Side-chain swaps in a nanobody against 5678_t:CDS:1

The target is 5678_t:CDS:1 from Glomeromycetes, possibly a single domain of it: MPLDPEEEKIFHVGEKTKYQFSQVITRYLVKNNLSEAEIANRLGLDKNATAKLLRGYVENFSLDSLIAYVDKLHLPLQQAQSTNADVR

The starting nanobody binder, numbered sequentially like the target: QVQLQESGGGLVQAGGSLRLSCAASGSLSDYFAMGWYRQAPGKEREFVAGIYGVDVTDYADSVKGRFTISRDNAKNTVYLQMNSLKPEDTAVYYCAVARRGGGSNYRYLSESDGYWGQGTQVTVSS

Structure prediction before any mutation:
Amino acid sequence: MPLDPEEEKIFHVGEKTKYQFSQVITRYLVKNNLSEAEIANRLGLDKNATAKLLRGYVENFSLDSLIAYVDKLHLPLQQAQSTNADVR
Amino acid sequence: QVQLQESGGGLVQAGGSLRLSCAASGSLSDYFAMGWYRQAPGKEREFVAGIYGVDVTDYADSVKGRFTISRDNAKNTVYLQMNSLKPEDTAVYYCAVARRGGGSNYRYLSESDGYWGQGTQVTVSS
């Protein structure tokens, strides 16, 4: 069923937010030189789910799950919400 | 297996800009790590910039704020925008991709996991 314009905007904001949480998790992995297997183990995810998460294929992840993953890694949620929040 | 071809190098005056392109012969969708490296005469190859997974980027300290890595998956191409160029940026620039990052250092792709281009010369004159 096609979305009306307001529903489509809300849907796109939700998907963009998921993508940003995926970016926070991926940045943590890269900055700390962690393997994909280590992240999978810490988050309780199988190999395929982890690969999708780290590559931004997050359509089948809920926002609640992504928030929980960020919390399990003890990462600040502000990092997930902004890449340019304070450049000064 | 993928083949990579860099382009966009050349001679430019200090303070100038260049944009390097790295075109892949096939899809980059399965590759987690993509990066630019450079080698100046008499020096070891060094990491310049990397883009990982869901567009997470990393830069060597010497280029932060001046260089930007990006990609266009529809074109199977990785880019390096180089601004405020300095003579010390003079080097052969190489593009590389790998299906996954190593467990020890994402800045340096292993020979067995990575595919490398043949390089493009960047020369920055005073």

All structures and changes in binding here are computer predictions, with nothing measured at the bench.

1. What do Val56Ser in the binder's CDR2 loop and Gly103Tyr in CDR3 do? Val56 rests against target Gln23, Thr26 and Arg27, while Gly103 grazes target Asn33 and Ser35. Predicted binding is sharply reduced, and the starting design remains the incumbent. No reliable pose emerges. Serine may offer the target helix too little nonpolar surface, or tyrosine may crowd the loop.

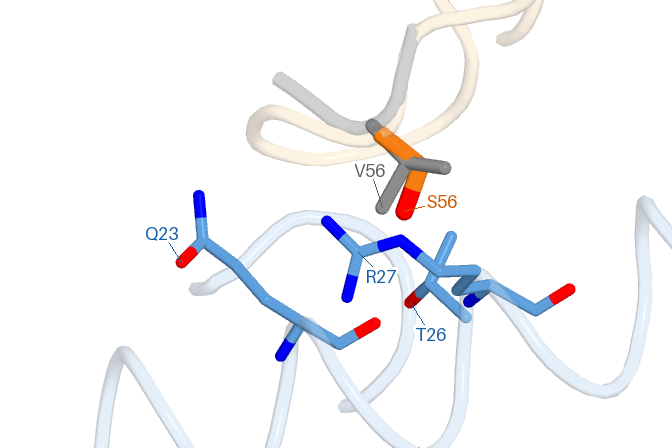
Val56Ser overlaid on the earlier pose beside target Gln23, Thr26 and Arg27, with the old side chain gray, the new one orange and target residues blue. Throughout, dashed lines are the polar contacts of just the one model drawn; only those that persist from model to model count as bonds in the text.

2. How does the binder fare with Ser29Ala, Val54Asn and Arg99Asp? Ser29, in CDR1, has no lasting contact, and Arg99 only brushes target Arg55. Val54 lies against target Tyr19, Ser22, Gln23, Thr26, Arg55 and Gly56, its backbone hydrogen-bonding to target Gln23 and Leu54. The variant ranks higher and becomes the incumbent. In a shifted pose, Asn54 adds hydrogen bonds to target Tyr19, Ser22, Thr26 and Arg55, Ala29's backbone bonds to target Arg55, and Asp99 makes no stable contact. An amide probably suits the hydroxyls of target Ser22 and Thr26, though the three swaps share the credit.

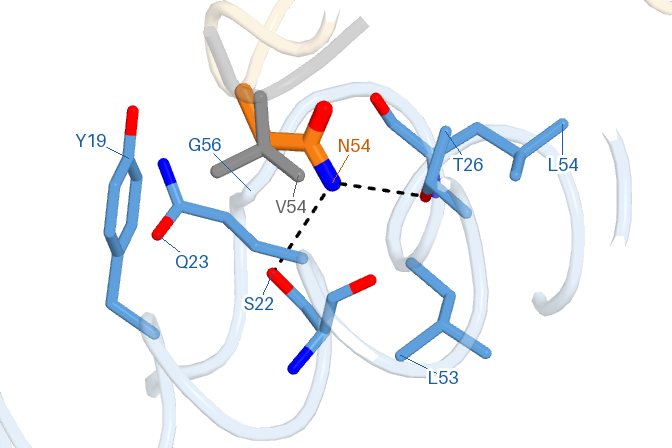
Val54Asn among target Tyr19, Ser22, Gln23, Thr26 and Leu54.

3. What follows from Gly53Thr, Asn54Gly and Gly103Ser? Gly53 pairs backbone to backbone with target Leu54, Asn54 holds its hydrogen-bond network, and Gly103 skims target Ser35, Glu36 and Ala37. The combination is computed to be highly unfavorable and is dropped. Its placement is uncertain. Glycine cannot replace the amide's bonds, and threonine may disturb the neighboring backbone pairing.

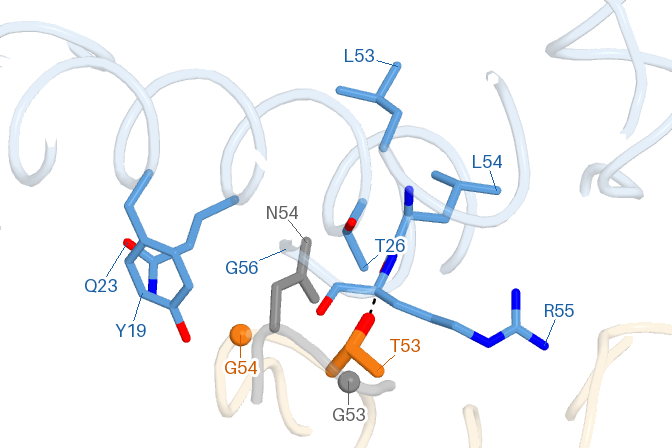
Asn54Gly and Gly53Thr near target Tyr19, Gln23, Thr26 and Leu54.

4. Where do Tyr52Gln and Val56Lys lead? Tyr52 covers target Thr26, Leu29, Val30 and Leu54, and Val56 meets target Gln23, Thr26 and Arg27. The pair is predicted to be severely deleterious, so the incumbent stays. No dependable complex forms in the model. Glutamine likely covers the nonpolar patch poorly, and lysine would put positive charge near target Arg27.

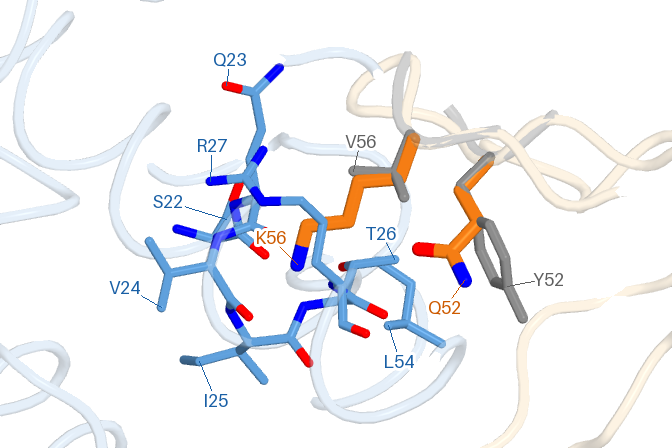
Val56Lys and Tyr52Gln overlaid on the earlier pose near target Gln23, Thr26, Arg27 and Leu54.

5. What is the effect of Ala33Leu with Asp58Asn? Ala33 has no regular partner on the target, whereas Asp58 leans on target Val30. Predicted binding is improved, and both swaps carry forward. Leu33 likewise stays off the target, Asn58 keeps the same contact, and Asn54 gains a hydrogen bond to the backbone of target Leu53. Removing a charge beside a nonpolar valine may help, or leucine may steady the binder internally.

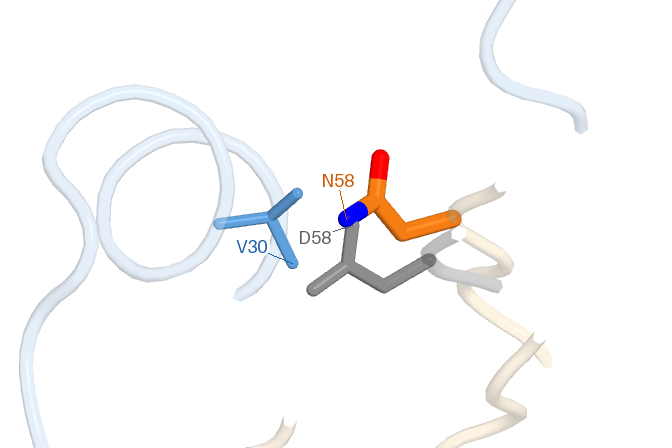
Asp58Asn beside target Val30.

6. How do Asn54Pro and Gly101Tyr affect the complex? Asn54 bonds to target Tyr19, Ser22, Gln23, Thr26, Leu53 and Leu54, while Gly101 only nears target Glu36 and Lys47. The variant ranks far lower and is discarded. The model cannot place it reliably. Proline lacks both the side-chain amide and a backbone NH, which could dismantle the network, and tyrosine's bulk may add to the damage.

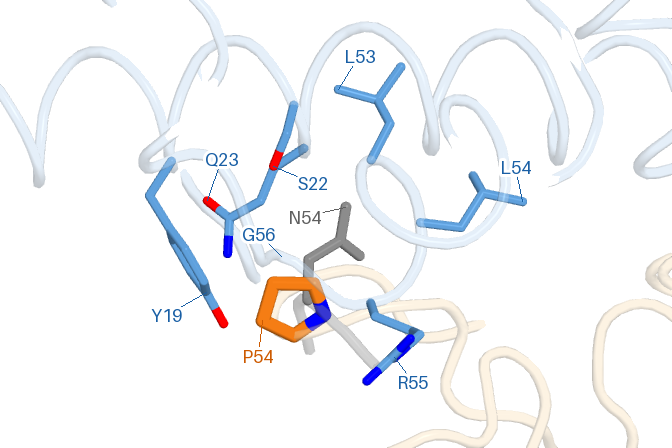
Asn54Pro overlaid on the earlier pose among target Tyr19, Ser22, Gln23, Leu53 and Leu54.

7. What about Asn54Val with Val56Ile? Asn54 has the same polar partners, and Val56 still sits on target Gln23, Thr26 and Arg27. These swaps are predicted to be very harmful, and neither is kept. There is no trustworthy pose to inspect. Valine served at 54 in the starting design, but the shifted pose may depend on the amide, leaving isoleucine's own effect unknown.

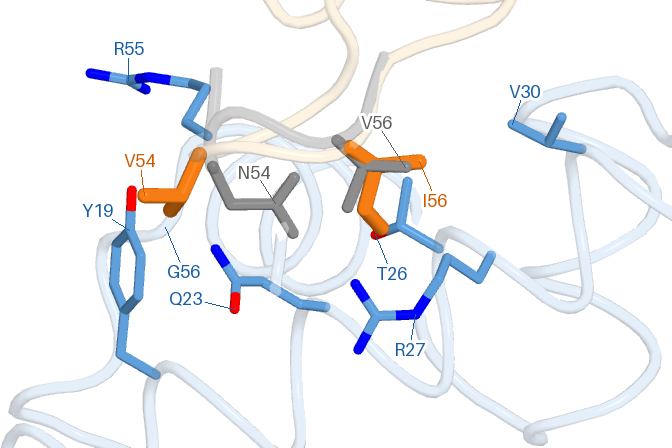
Asn54Val and Val56Ile overlaid on the earlier pose near target Tyr19, Gln23, Thr26 and Arg27.

8. What comes of Asn105Thr and Tyr108Asn in CDR3? Asn105 hydrogen-bonds to the backbone of target Asn33 and touches target Ser35, while Tyr108 has no steady partner. The change is computed to be favorable, giving a new incumbent. Thr105 nestles against both target residues without that bond, Asn108 remains unengaged, and Asn54 stops packing against target Leu54. Compact threonine may fit this target loop better, but the contacts do not clearly explain the gain.

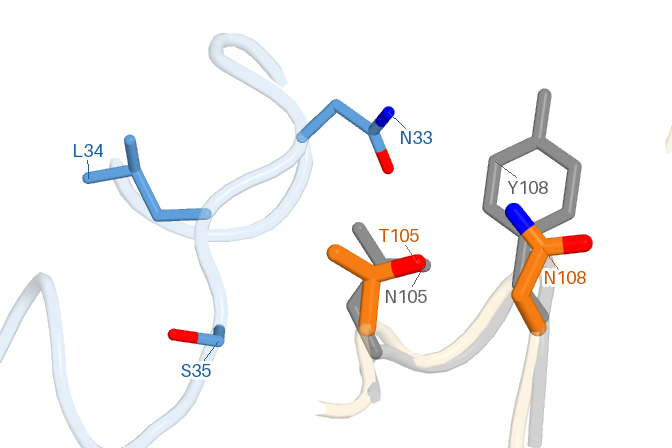
Asn105Thr and Tyr108Asn, shown with target Asn33, Leu34 and Ser35.

9. How does the design respond to Asp30Gly and Val56Phe? Asp30 brushes target Arg55, and Val56 lies on target Gln23, Thr26 and Arg27. Predicted binding is reduced, so the incumbent stands. Phe56 retains those partners and reaches target Val30, and Gly30's backbone bonds to target Arg55 and Tyr57. However, Ala29 loses its bond to target Arg55, Phe32 leaves target Ala51, and Tyr52 leaves target Leu29. The new contacts may come at the expense of better ones.

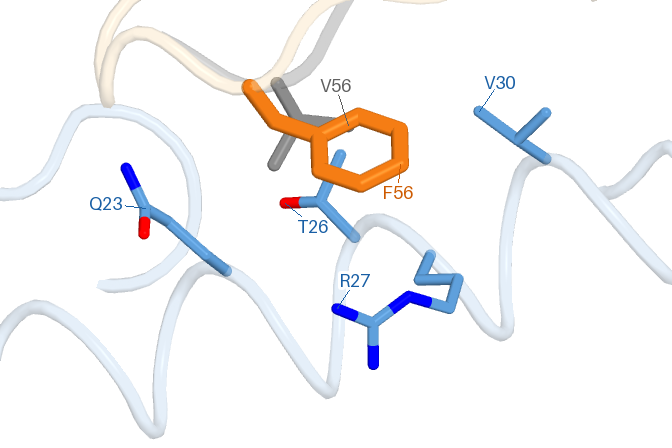
Val56Phe beside target Gln23, Thr26, Arg27 and Val30.

10. What happens with Ser104Lys and Thr105Pro? Ser104 lightly meets target Ser35 and Glu36, and Thr105 rests on target Asn33 and Ser35. This variant ranks lower and is set aside. Lys104 merely grazes target Ser35, Pro105 makes no lasting contact, and Ala29's bond to target Arg55 disappears. Proline may bend CDR3 away from the target loop, with lysine finding no salt bridge to compensate.

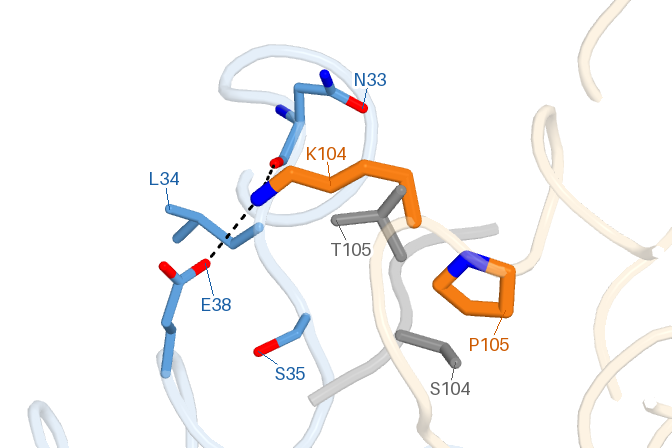
Thr105Pro and Ser104Lys near target Asn33, Ser35 and Glu38.

11. What do Tyr52Phe, Gly53Ser and Gly101Gln bring? Tyr52 covers target Thr26, Leu29 and Val30, Gly53 pairs with the backbone of target Leu54, and Gly101 skims target Glu36. The trio is predicted to be strongly deleterious and is not retained. Phe52 misses target Leu29, Ser53 gives up the backbone pairing to lean on target Arg55, and Gln101 finds no stable partner. Ala29's hydrogen bond also goes. As with threonine earlier, a side chain at 53 may obstruct the backbones' close approach.

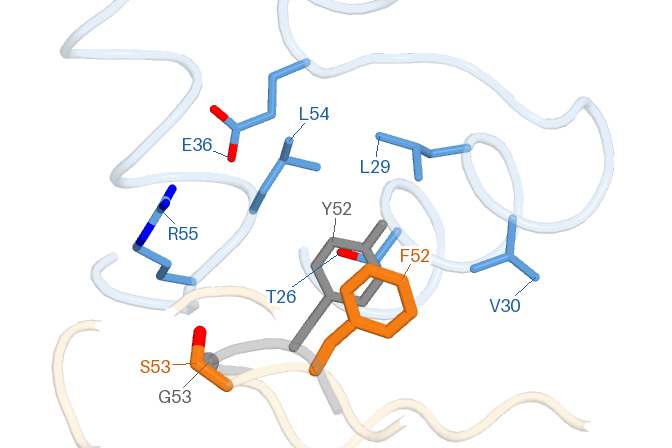
Tyr52Phe and Gly53Ser near target Thr26, Leu29, Val30, Leu54 and Arg55.

12. How do Asp99Gln and Gly101Ser compare with the incumbent? Asp99 has no consistent contact, and Gly101 just reaches target Glu36. The pair is computed to be unfavorable and is dropped. Gln99's backbone bonds to target Arg55 and Ser101 to the backbone of target Glu36, but Phe32 loses target Glu36 and Ala51, and Ala29 switches from target Arg55 to Tyr57. The added bonds apparently fail to repay the disturbance to CDR1.

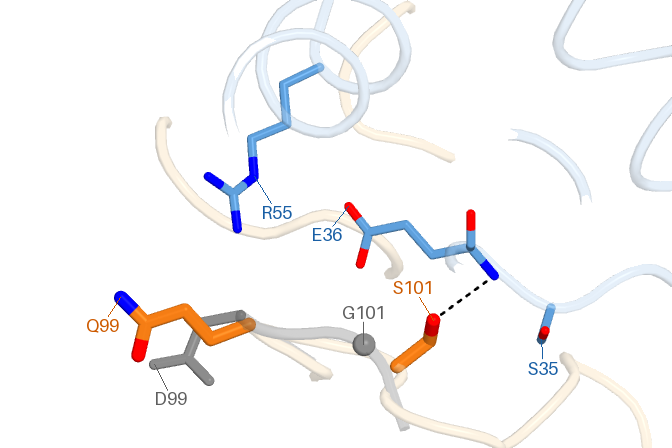
Gly101Ser and Asp99Gln near target Ser35, Glu36 and Arg55, with the earlier binder overlaid on the new pose.

13. What results from Phe32Met, Tyr52Arg and Tyr106Asp? Phe32 sits among target Glu36, Ala51, Leu54 and Arg55, and Tyr52 covers target Thr26, Leu29 and Val30. Tyr106 touches target Val30 and hydrogen-bonds to its backbone. Predicted binding is drastically reduced, and the incumbent holds. No credible pose is found. Removing three rings and placing charges by target Val30 probably ruins the nonpolar packing, though no single swap can be blamed.

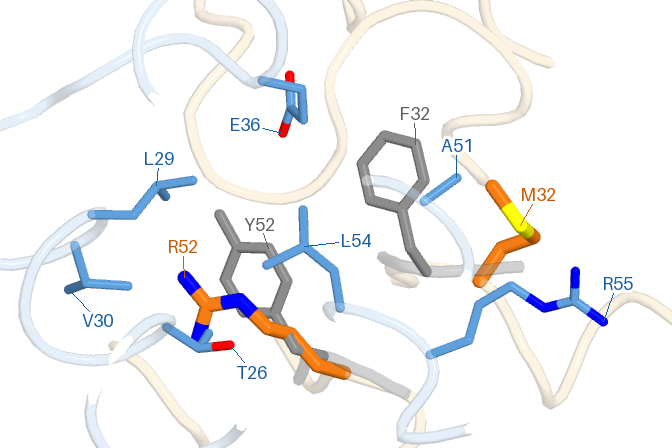
Tyr52Arg and Phe32Met overlaid on the earlier pose near target Leu29, Val30, Ala51 and Leu54.

14. How does CDR2 respond to Asp55Ile, Val56Gln and Asn58Met? Asp55 hydrogen-bonds to target Tyr19, Val56 meets target Gln23, Thr26 and Arg27, and Asn58 touches target Val30. The variant ranks much lower and goes no further. Its docking is unresolved. Isoleucine's side chain cannot accept a hydrogen bond, and flexible, polar glutamine may fit the helix less snugly than valine.

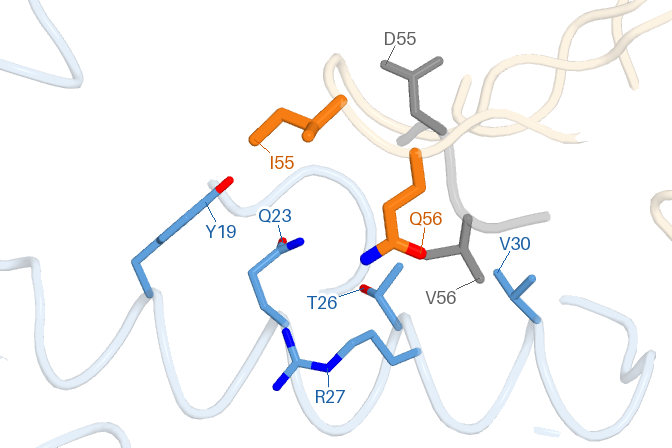
Val56Gln and Asp55Ile near target Tyr19, Gln23, Thr26 and Arg27.

15. What do Ala29Gly, Gly103Asn and Tyr106Phe do together? Ala29's backbone bonds to target Arg55, Gly103 grazes target Ser35, and Tyr106 both touches and bonds to target Val30. They are predicted to be harmful, leaving the incumbent in place. Gly29 bonds to target Tyr57 instead, Asn103 makes only glancing contacts, and Phe32 loses target Ala51. Phe106 still touches target Val30 but has no hydroxyl for the bond. That loss, or a looser CDR1, may be responsible.

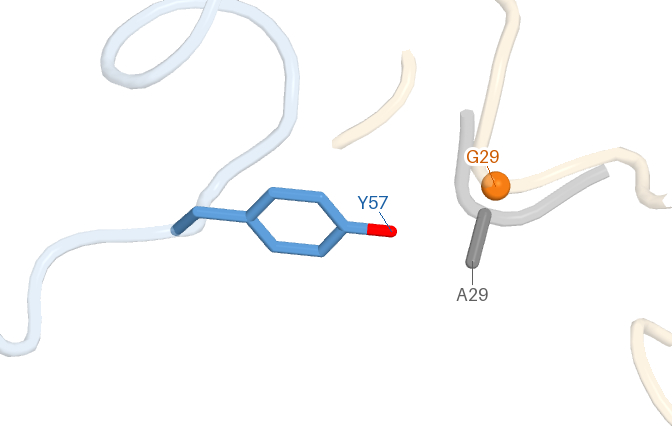
Ala29Gly beside target Tyr57.

16. What if Asn54Val and Thr105Asn restore two starting residues? Asn54 bonds to target Tyr19, Ser22, Gln23, Thr26, Leu53 and Leu54, and Thr105 rests on target Asn33 and Ser35. The reversal is computed to be strongly unfavorable and is not adopted. The pose moves, Val54 keeps only the backbone bond to target Gln23 from that network, and Asn105 bonds to target Asn33. Ala29 loses its bond, and Phe32 trades target Glu36 and Ala51 for Thr26. Both returns to valine fare badly, suggesting that the amide anchors this pose.

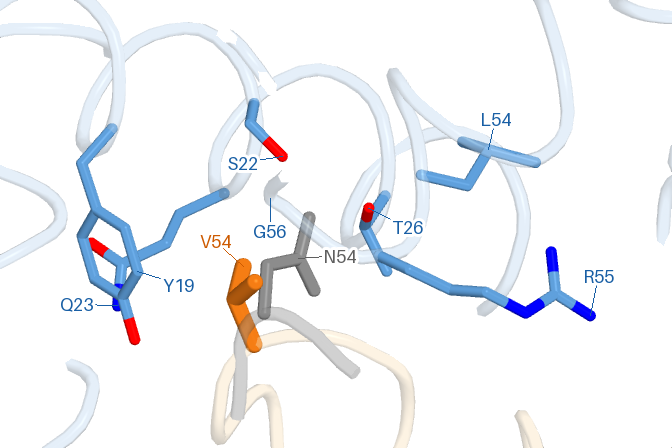
Asn54Val among target Tyr19, Ser22, Gln23, Thr26 and Leu54.

The best design is variant 8, carrying Ser29Ala, Ala33Leu, Val54Asn, Asp58Asn, Arg99Asp, Asn105Thr and Tyr108Asn. It ranks far higher than the start, with a confidently predicted interface: QVQLQESGGGLVQAGGSLRLSCAASGSLADYFLMGWYRQAPGKEREFVAGIYGNDVTNYADSVKGRFTISRDNAKNTVYLQMNSLKPEDTAVYYCAVADRGGGSTYRNLSESDGYWGQGTQVTVSS

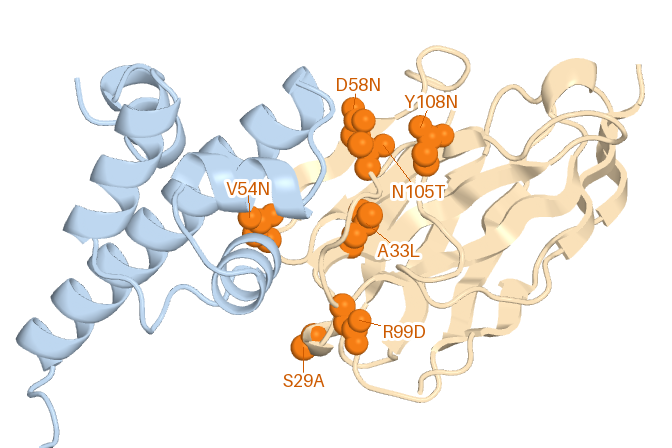
The whole final complex, with the target pale blue, the binder pale orange and side chains that differ from the start as orange spheres.

The predictions favor a binder centered on CDR2: asparagine at 54 to hydrogen-bond around target Ser22 and Thr26, glycine at 53 for backbone pairing with target Leu54, aspartate at 55 facing target Tyr19, and compact, nonpolar valine at 56 against the helix. Around this core they favor rings, with Tyr52 and Tyr106 at target Val30 and Phe32 at target Ala51 and Leu54. Neutral Asn58 by target Val30, Thr105 on the target's Asn33 and Ser35, and Ala29's backbone bond to target Arg55 complete the arrangement.

They disfavor charges on the nonpolar patch, proline at 54 or 105, replacing the glycines at 53, 101 and 103, and extra contacts that dislodge CDR1. Every variant changes several residues at once, so these preferences for individual positions remain inferences.